The target is a type II toxin-antitoxin system RelE/ParE family toxin from Caulobacterales.

Target sequence: MKVRISAPAAAELAAAVAYLWAENPTAARAVGAAIERAIESLTDFPHRGRSGQFPGTRELPVRNAPYVVIYAVRDEDVLVLRIRHTSRDPSP

Starting antibody Fv, numbered sequentially along each chain: VH: EVQLVESGGGLVQPGGSLRLSCAASGFTYDNSALHWVRQAPGKGLEWVAYINASADLTSYADSVKGRFTISADTSKNTAYLQMNSLRAEDTAVYYCARRKGKFDVGLAYWGQGTLVTVSS VL: DIQMTQSPSSLSASVGDRVTITCRASQSIYNYLAWYQQKPGKAPKLLIYSASYLASGVPSRFSGSRSGTDFTLTISSLQPEDFATYYCQQSWGEPWTFGQGTKVEIK

Folding the sequences together gives this model.
Amino acid sequence: MKVRISAPAAAELAAAVAYLWAENPTAARAVGAAIERAIESLTDFPHRGRSGQFPGTRELPVRNAPYVVIYAVRDEDVLVLRIRHTSRDPSP
Amino acid sequence: EVQLVESGGGLVQPGGSLRLSCAASGFTYDNSALHWVRQAPGKGLEWVAYINASADLTSYADSVKGRFTISADTSKNTAYLQMNSLRAEDTAVYYCARRKGKFDVGLAYWGQGTLVTVSS
Amino acid sequence: DIQMTQSPSSLSASVGDRVTITCRASQSIYNYLAWYQQKPGKAPKLLIYSASYLASGVPSRFSGSRSGTDFTLTISSLQPEDFATYYCQQSWGEPWTFGQGTKVEIK
């Protein structure tokens, strides 16, 4: 099954990179790459994420970055729904 | 044309080491993830290891974890499997295999395999 | 680990026969199931991905289906080149696991 990125998630990825770029372009590039690597890994290991807050969703924490990929496993594909910063939506 | 070629197999004693290579042509290594899959003589297929296209995420079967290390040099379109502390049960043909594209599923491209024999 | 139980282990069939091979997953794997064909001395060849989609260049006599955790590979009319060993493989969970294989032999 293919991995697809929703328009909201694509915008959130771009925003995460843009947020960091003004102060630290090296960190911005590293965070963008880390998020992309996490998304790509769902092609091979879609089960890696934990069950999400909402029914039918799963969450994959991004290694070495404070972001979580929120996605759904569908009959035809994996859909990345959101890319969320962990400090804005912390789980206790 | 996409081509994967394994090399580095051979005869080694238990406890020994070998390094396998998987050279790719027809696309860059960072197009898709690479997997190693092995097959003992007369037996079925067993997944061994994974490295992502950027060569910075890895995963291993429990039977090889701690002994085998997958790596890649994306500038050379080559992946490697460093096998240490080899055991008789590691005797197999080792295949490297890749997905067709970055987000495609299924291992569409396979090498011809390289034989590793671990015997006294 | 997700166990893939493949049946039968072997079968004998004639050219033109309809052949069905079954693979059962030990838990839900959604449609993360592939079928591979392997001939002696050759690397596996991808036949079916995502349970039911034919890989490029695979003849339409091959089909895959799913019912819950049971997956089926069907060859509608067996050809001489189809005598081989067939493996299912799940790609839902880590580690990836294969069925033990089904050898299809000439009768």

Every structure and change in binding described here is a computed prediction, not a measurement.

## Variant 1

Heavy S32 only grazes target E40. What does heavy S32Y do?

Predicted affinity is about the same, so the starting design remains the incumbent. The tyrosine finds no lasting partner, although heavy L57 gains contact with target R63.

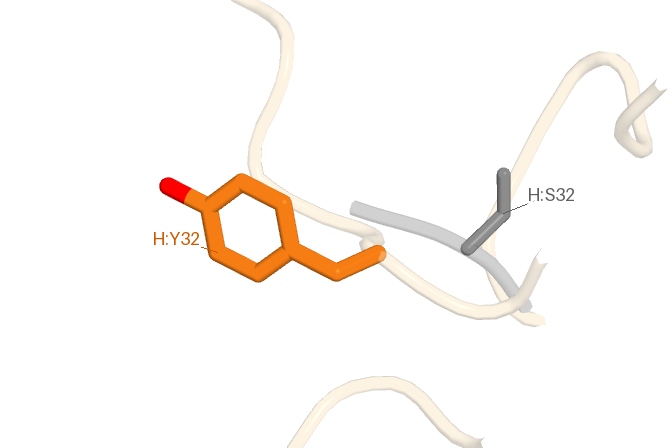
Heavy S32Y, with the old binder overlaid on the new pose; close-ups show old side chains gray, new ones orange and target residues blue, though none is near enough here. Here and below, any dashes link polar atoms that lie close in one sampled model; the text goes by what most predictions agree on, which may be fewer bonds.

## Variant 2

Light Y53 rests against target E76 and hydrogen-bonds to it. How does light Y53I fare?

Predicted binding hardly moves, and the swap is not kept. Isoleucine makes no steady contact, suggesting that the bond to E76 contributes little.

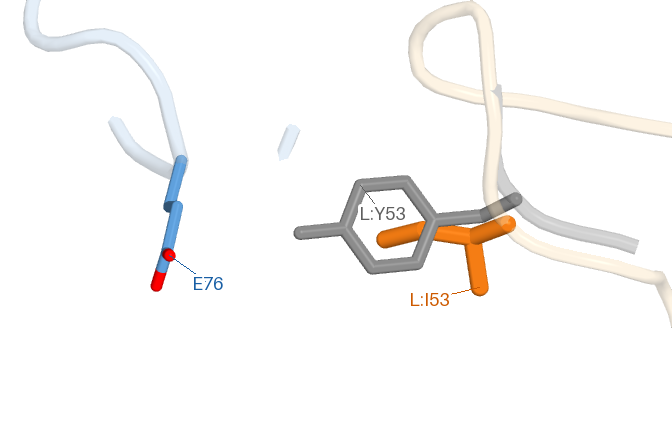
Light Y53I beside target E76.

## Variant 3

Heavy Y50 lies against target D44 and F45, and light Y53 bonds to target E76. What follows from heavy Y50F + light Y53L?

The pair is predicted to diminish binding and is dropped. No reliable pose emerges. Since light position 53 tolerates isoleucine, suspicion falls on the lost heavy Y50 hydroxyl, though that swap is not tested alone.

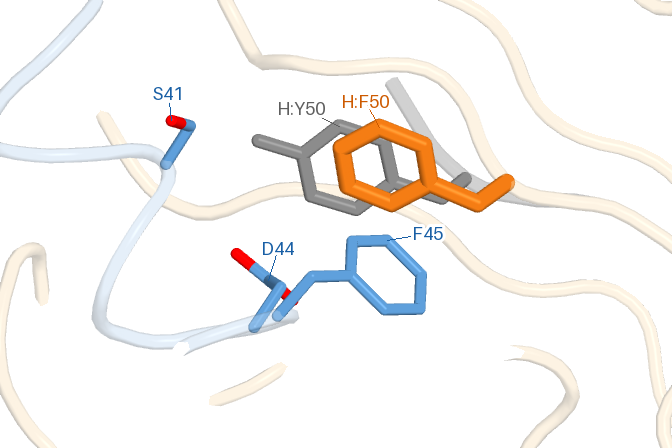
Heavy Y50F with target S41, D44 and F45.

## Variant 4

Heavy A53 just brushes target E40. Does heavy A53L matter?

Predicted affinity stays level, and the incumbent stands. Neighbouring contacts shuffle, but the leucine itself takes no stable hold on the target.

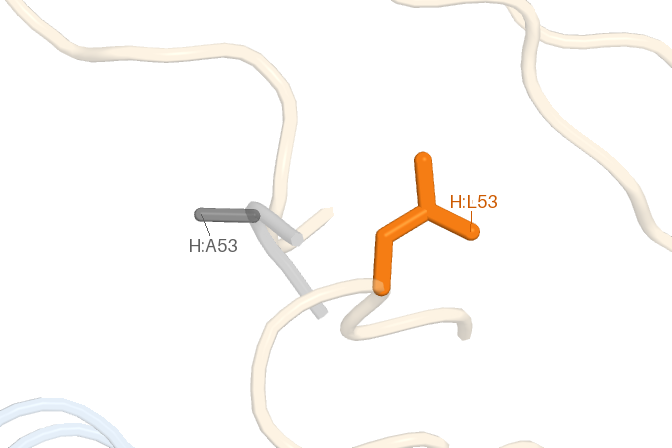
Heavy A53L, with the old binder overlaid on the new pose and no target residue in range.

## Variant 5

Light N31 touches target M1 and hydrogen-bonds to the D75 backbone. Light W92 covers target P46, H47, R58 and V73, sharing a backbone hydrogen bond with H47. What about light N31I + W92N?

Predicted affinity is lower, and neither swap is kept. The complex cannot be modelled with confidence, leaving the cause unresolved.

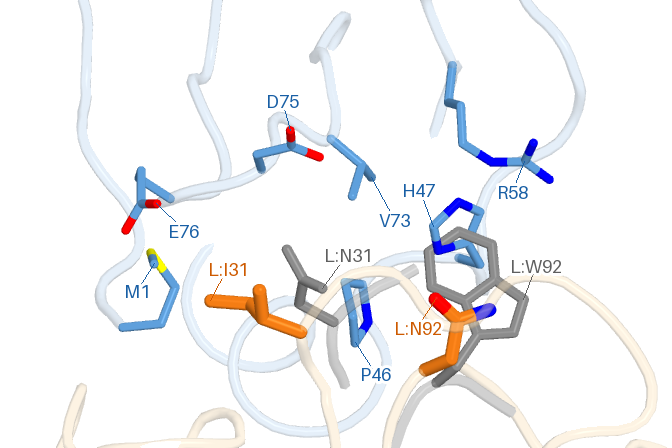
Light N31I + W92N with target M1, P46, H47, R58, V73, D75 and E76.

## Variant 6

Light Y30 leans on target V73, while light W92 spans target P46, H47, R58 and V73. What comes of light Y30Q + W92A?

The pair is predicted to boost binding and becomes the incumbent. Light Q30 hydrogen-bonds to target H47 and meets V73 and D75, while light A92 keeps the backbone bond to H47. Removing the bulky indole may let glutamine reach the histidine, but neither swap can be credited separately.

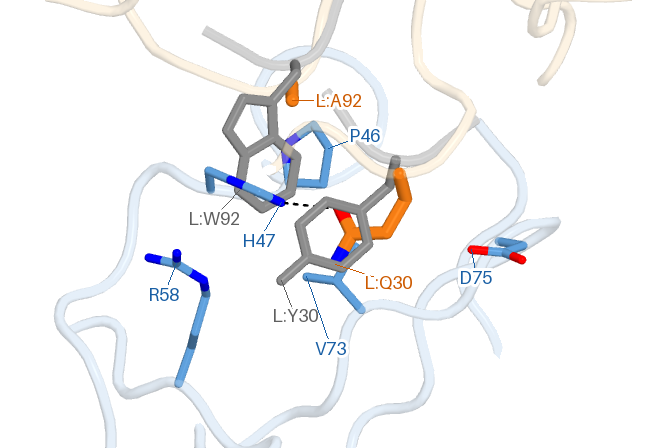
Light Y30Q + W92A with target P46, H47, R58, V73 and D75.

## Variant 7

Heavy F103 contacts target M1 and K2, with a backbone bond to M1, and light N31 sits against target D75. How does heavy F103Y + light N31D compare?

Predicted affinity is lower, so the incumbent holds. The tyrosine preserves the old contacts and adds target T43. Light D31 places a negative charge beside target D75, making repulsion the likelier cause.

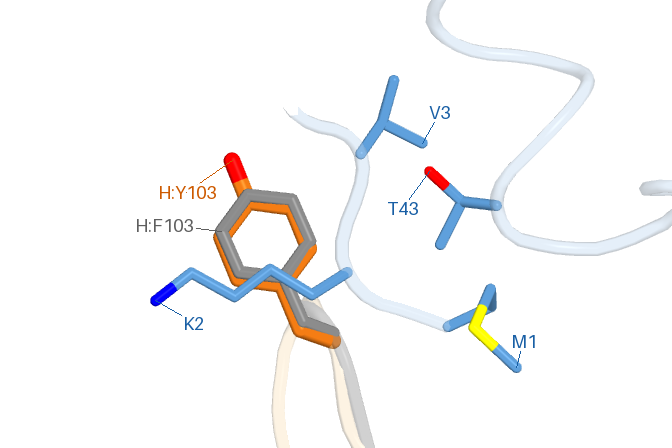
Heavy F103Y with target M1, K2, V3 and T43.

## Variant 8

Light Y53 now only skims target E76. Light E94 touches target F45 and forms a salt bridge with R48. What does light Y53F + E94G do?

It is predicted to diminish binding sharply and is discarded. Light F53 still skims E76, but glycine loses the bridge and most of the F45 contact. Given the earlier tolerance at light position 53, E94G is probably responsible.

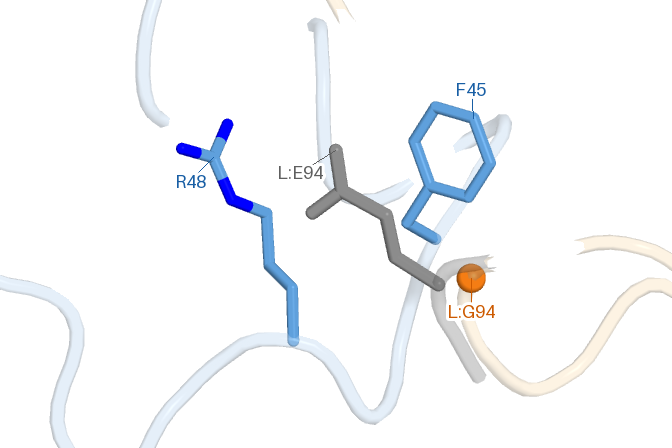
Light E94G with target F45 and R48.

## Variant 9

Heavy L57 contacts target S41, and heavy R99 makes a salt bridge with target D44. What happens with heavy L57F + R99Y?

Predicted affinity is far lower, and the incumbent stays. There is no dependable pose to inspect. Tyrosine cannot replace the positive charge facing D44, a plausible cause, though the bulkier phenylalanine may also contribute.

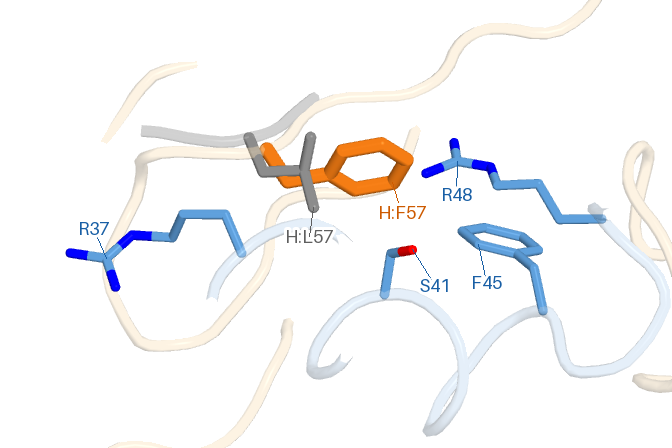
Heavy L57F overlaid on the earlier design's pose, with target R37, S41, F45 and R48.

## Variant 10

Heavy F103 lies along target M1 and K2, bonded to the M1 backbone. What is the effect of heavy F103D?

Predicted affinity is higher, and the swap joins the incumbent. The aspartate touches target K2 without a modelled salt bridge, so the contacts do not explain the gain. A small polar residue may simply suit the target's N-terminus better than a ring.

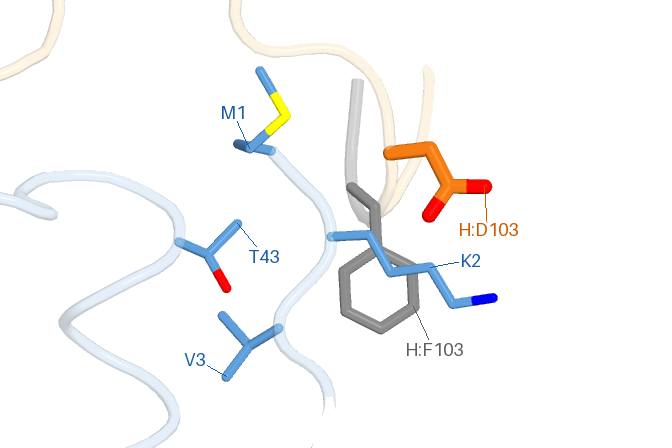
Heavy F103D with target M1, K2, V3 and T43.

## Variant 11

Heavy D103 touches target K2, while light A92 meets target H47 and bonds to its backbone. Where does heavy D103A + light A92G lead?

These swaps are predicted to diminish binding greatly and are left behind. The pose is uncertain. Glycine may loosen the backbone that holds H47, and alanine removes polarity near K2; either could matter.

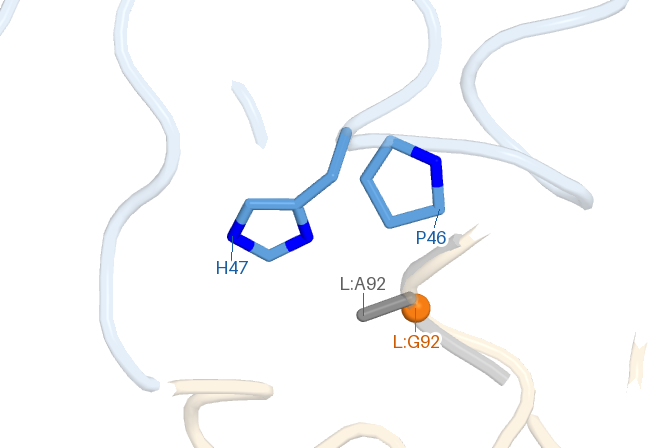
Light A92G with target P46 and H47.

## Variant 12

Heavy S54 grazes target R37, and heavy L57 rests on target R37 and S41. How does heavy S54D + L57D fare?

The pair is predicted to boost binding and is carried forward. Heavy D57 forms a salt bridge with target R48. Heavy D54 sits near the like-charged target E40, and heavy N52 loses its bond to E40, so the new bridge probably outweighs some local cost.

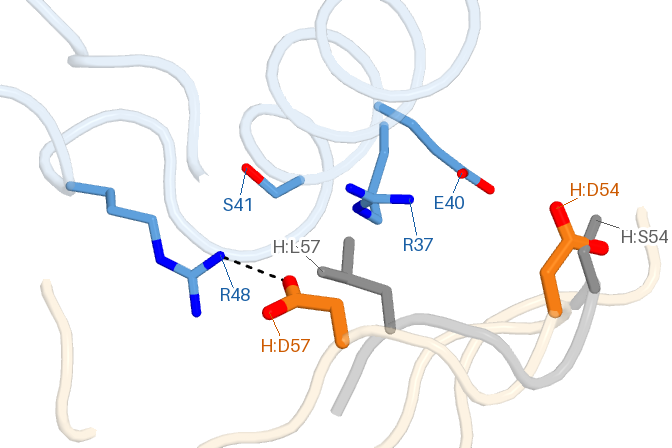
Heavy S54D + L57D with target R37, E40, S41 and R48.

## Variant 13

Heavy R99 pairs with target D44. Light N31 touches target M1 and hydrogen-bonds to E76 and the D75 backbone. What about heavy R99N + light N31D?

Predicted affinity is much lower, and both swaps are rejected. No trustworthy pose results, but chemistry suggests two penalties: D44 loses its countercharge, and an acid arrives beside target D75 and E76.

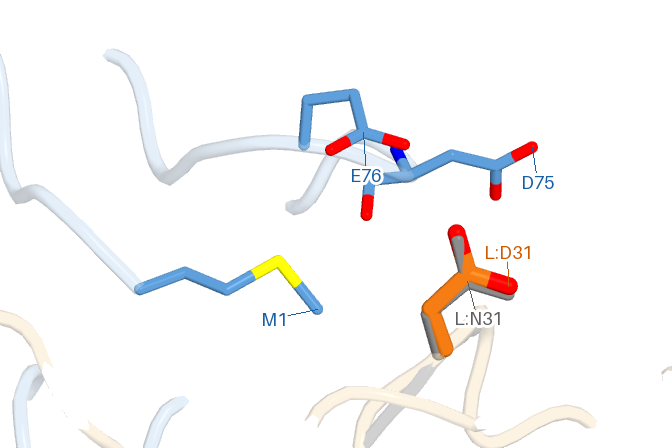
Light N31D overlaid on the earlier design's pose, with target M1, D75 and E76.

## Variant 14

Heavy A53 has no regular target partner, and light S91 only brushes target D44 and P46. What does heavy A53P + light S91K change?

Predicted binding is essentially unchanged, so the incumbent remains. Neither new residue engages more than its predecessor, and contacts gained and lost elsewhere may cancel.

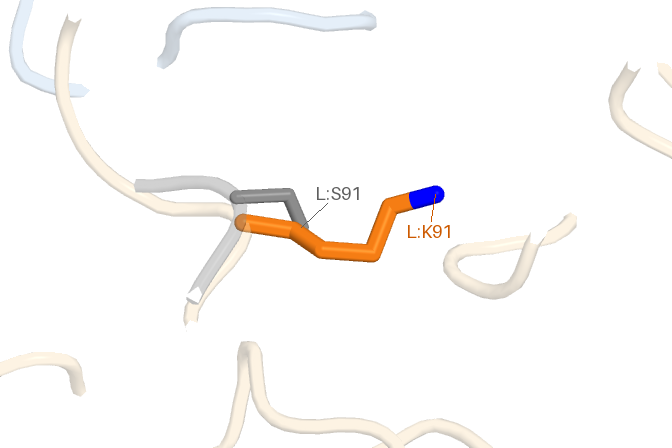
Light S91K, with no target residue near enough to draw.

## Variant 15

Heavy S59 sits against target F45, while heavy D104 scarcely reaches target M1. How does heavy S59R + D104E compare?

Predicted affinity is lower, and the pair is set aside. Heavy E104 has no steady contact. Heavy R59 still meets F45 but brings positive charge near target R48, whose bridge to light E94 disappears. That disruption is the likely cost.

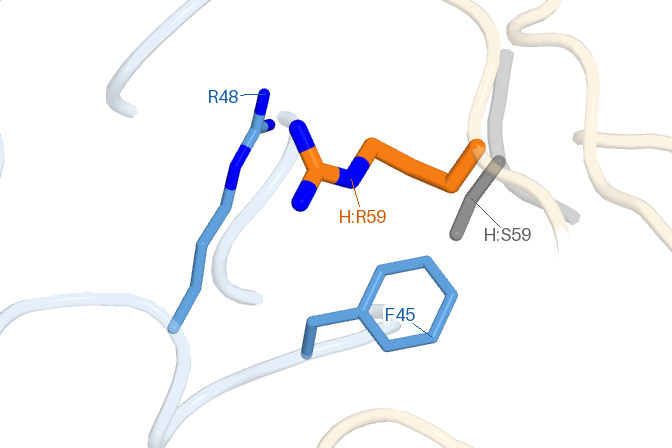
Heavy S59R with target F45 and R48.

## Variant 16

Heavy R99 bridges to target D44, and heavy D103 touches target K2 and shares a backbone bond with M1. What follows from heavy R99K + D103S?

Predicted affinity is comparable, and the incumbent is retained. Lysine keeps the bridge and adds a hydrogen bond to the target T43 backbone, while serine preserves the aspartate's contacts. Charge therefore appears to matter at heavy position 99 and may be dispensable at 103.

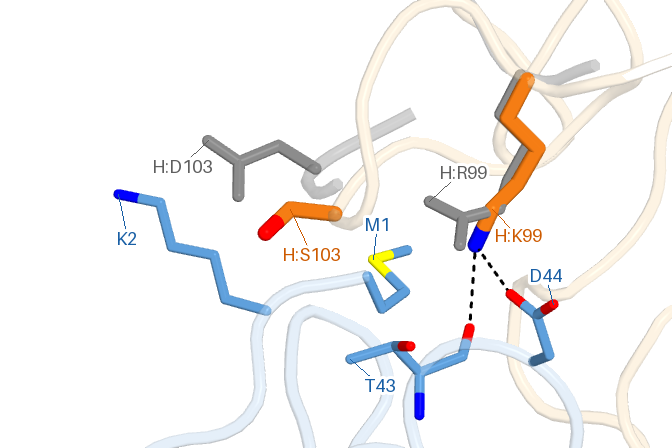
Heavy R99K + D103S with target M1, K2, T43 and D44.

## What the target wants

The best design carries light Y30Q + W92A and heavy S54D + L57D + F103D, and its predicted affinity is far higher than the starting design's.

Final sequence: VH: EVQLVESGGGLVQPGGSLRLSCAASGFTYDNSALHWVRQAPGKGLEWVAYINADADDTSYADSVKGRFTISADTSKNTAYLQMNSLRAEDTAVYYCARRKGKDDVGLAYWGQGTLVTVSS VL: DIQMTQSPSSLSASVGDRVTITCRASQSIQNYLAWYQQKPGKAPKLLIYSASYLASGVPSRFSGSRSGTDFTLTISSLQPEDFATYYCQQSAGEPWTFGQGTKVEIK

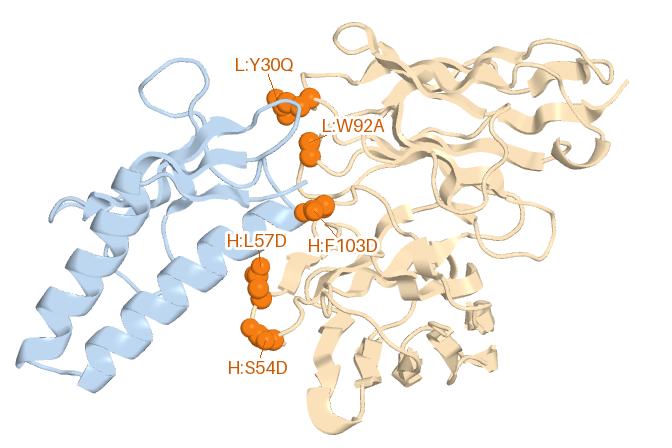
The final complex, with the target pale blue, the binder pale orange and side chains that differ from the start as orange spheres.

The predictions favor matched charges around target D44 and R48: arginine or lysine at heavy 99 facing D44, and acids at light 94 and heavy 57 facing R48. Heavy Y50 and light W96 supply aromatic surfaces for target D44 and F45, and heavy D56 pairs with target R37, though W96 and D56 are never varied.

Near target H47, they favor glutamine at light 30 together with alanine at light 92. Near target M1 and K2, they favor a small polar residue at heavy 103, and beside target D75, a neutral asparagine at light 31. Heavy 32 and 53 and light 53 and 91 offer no predicted gain from the swaps tried.

The changes to avoid, all inferred from paired swaps, are removing the charge at heavy 99 or light 94, placing an acid at light 31, and placing a base at heavy 59. Glycine at light 92 and loss of the heavy Y50 hydroxyl are also suspect.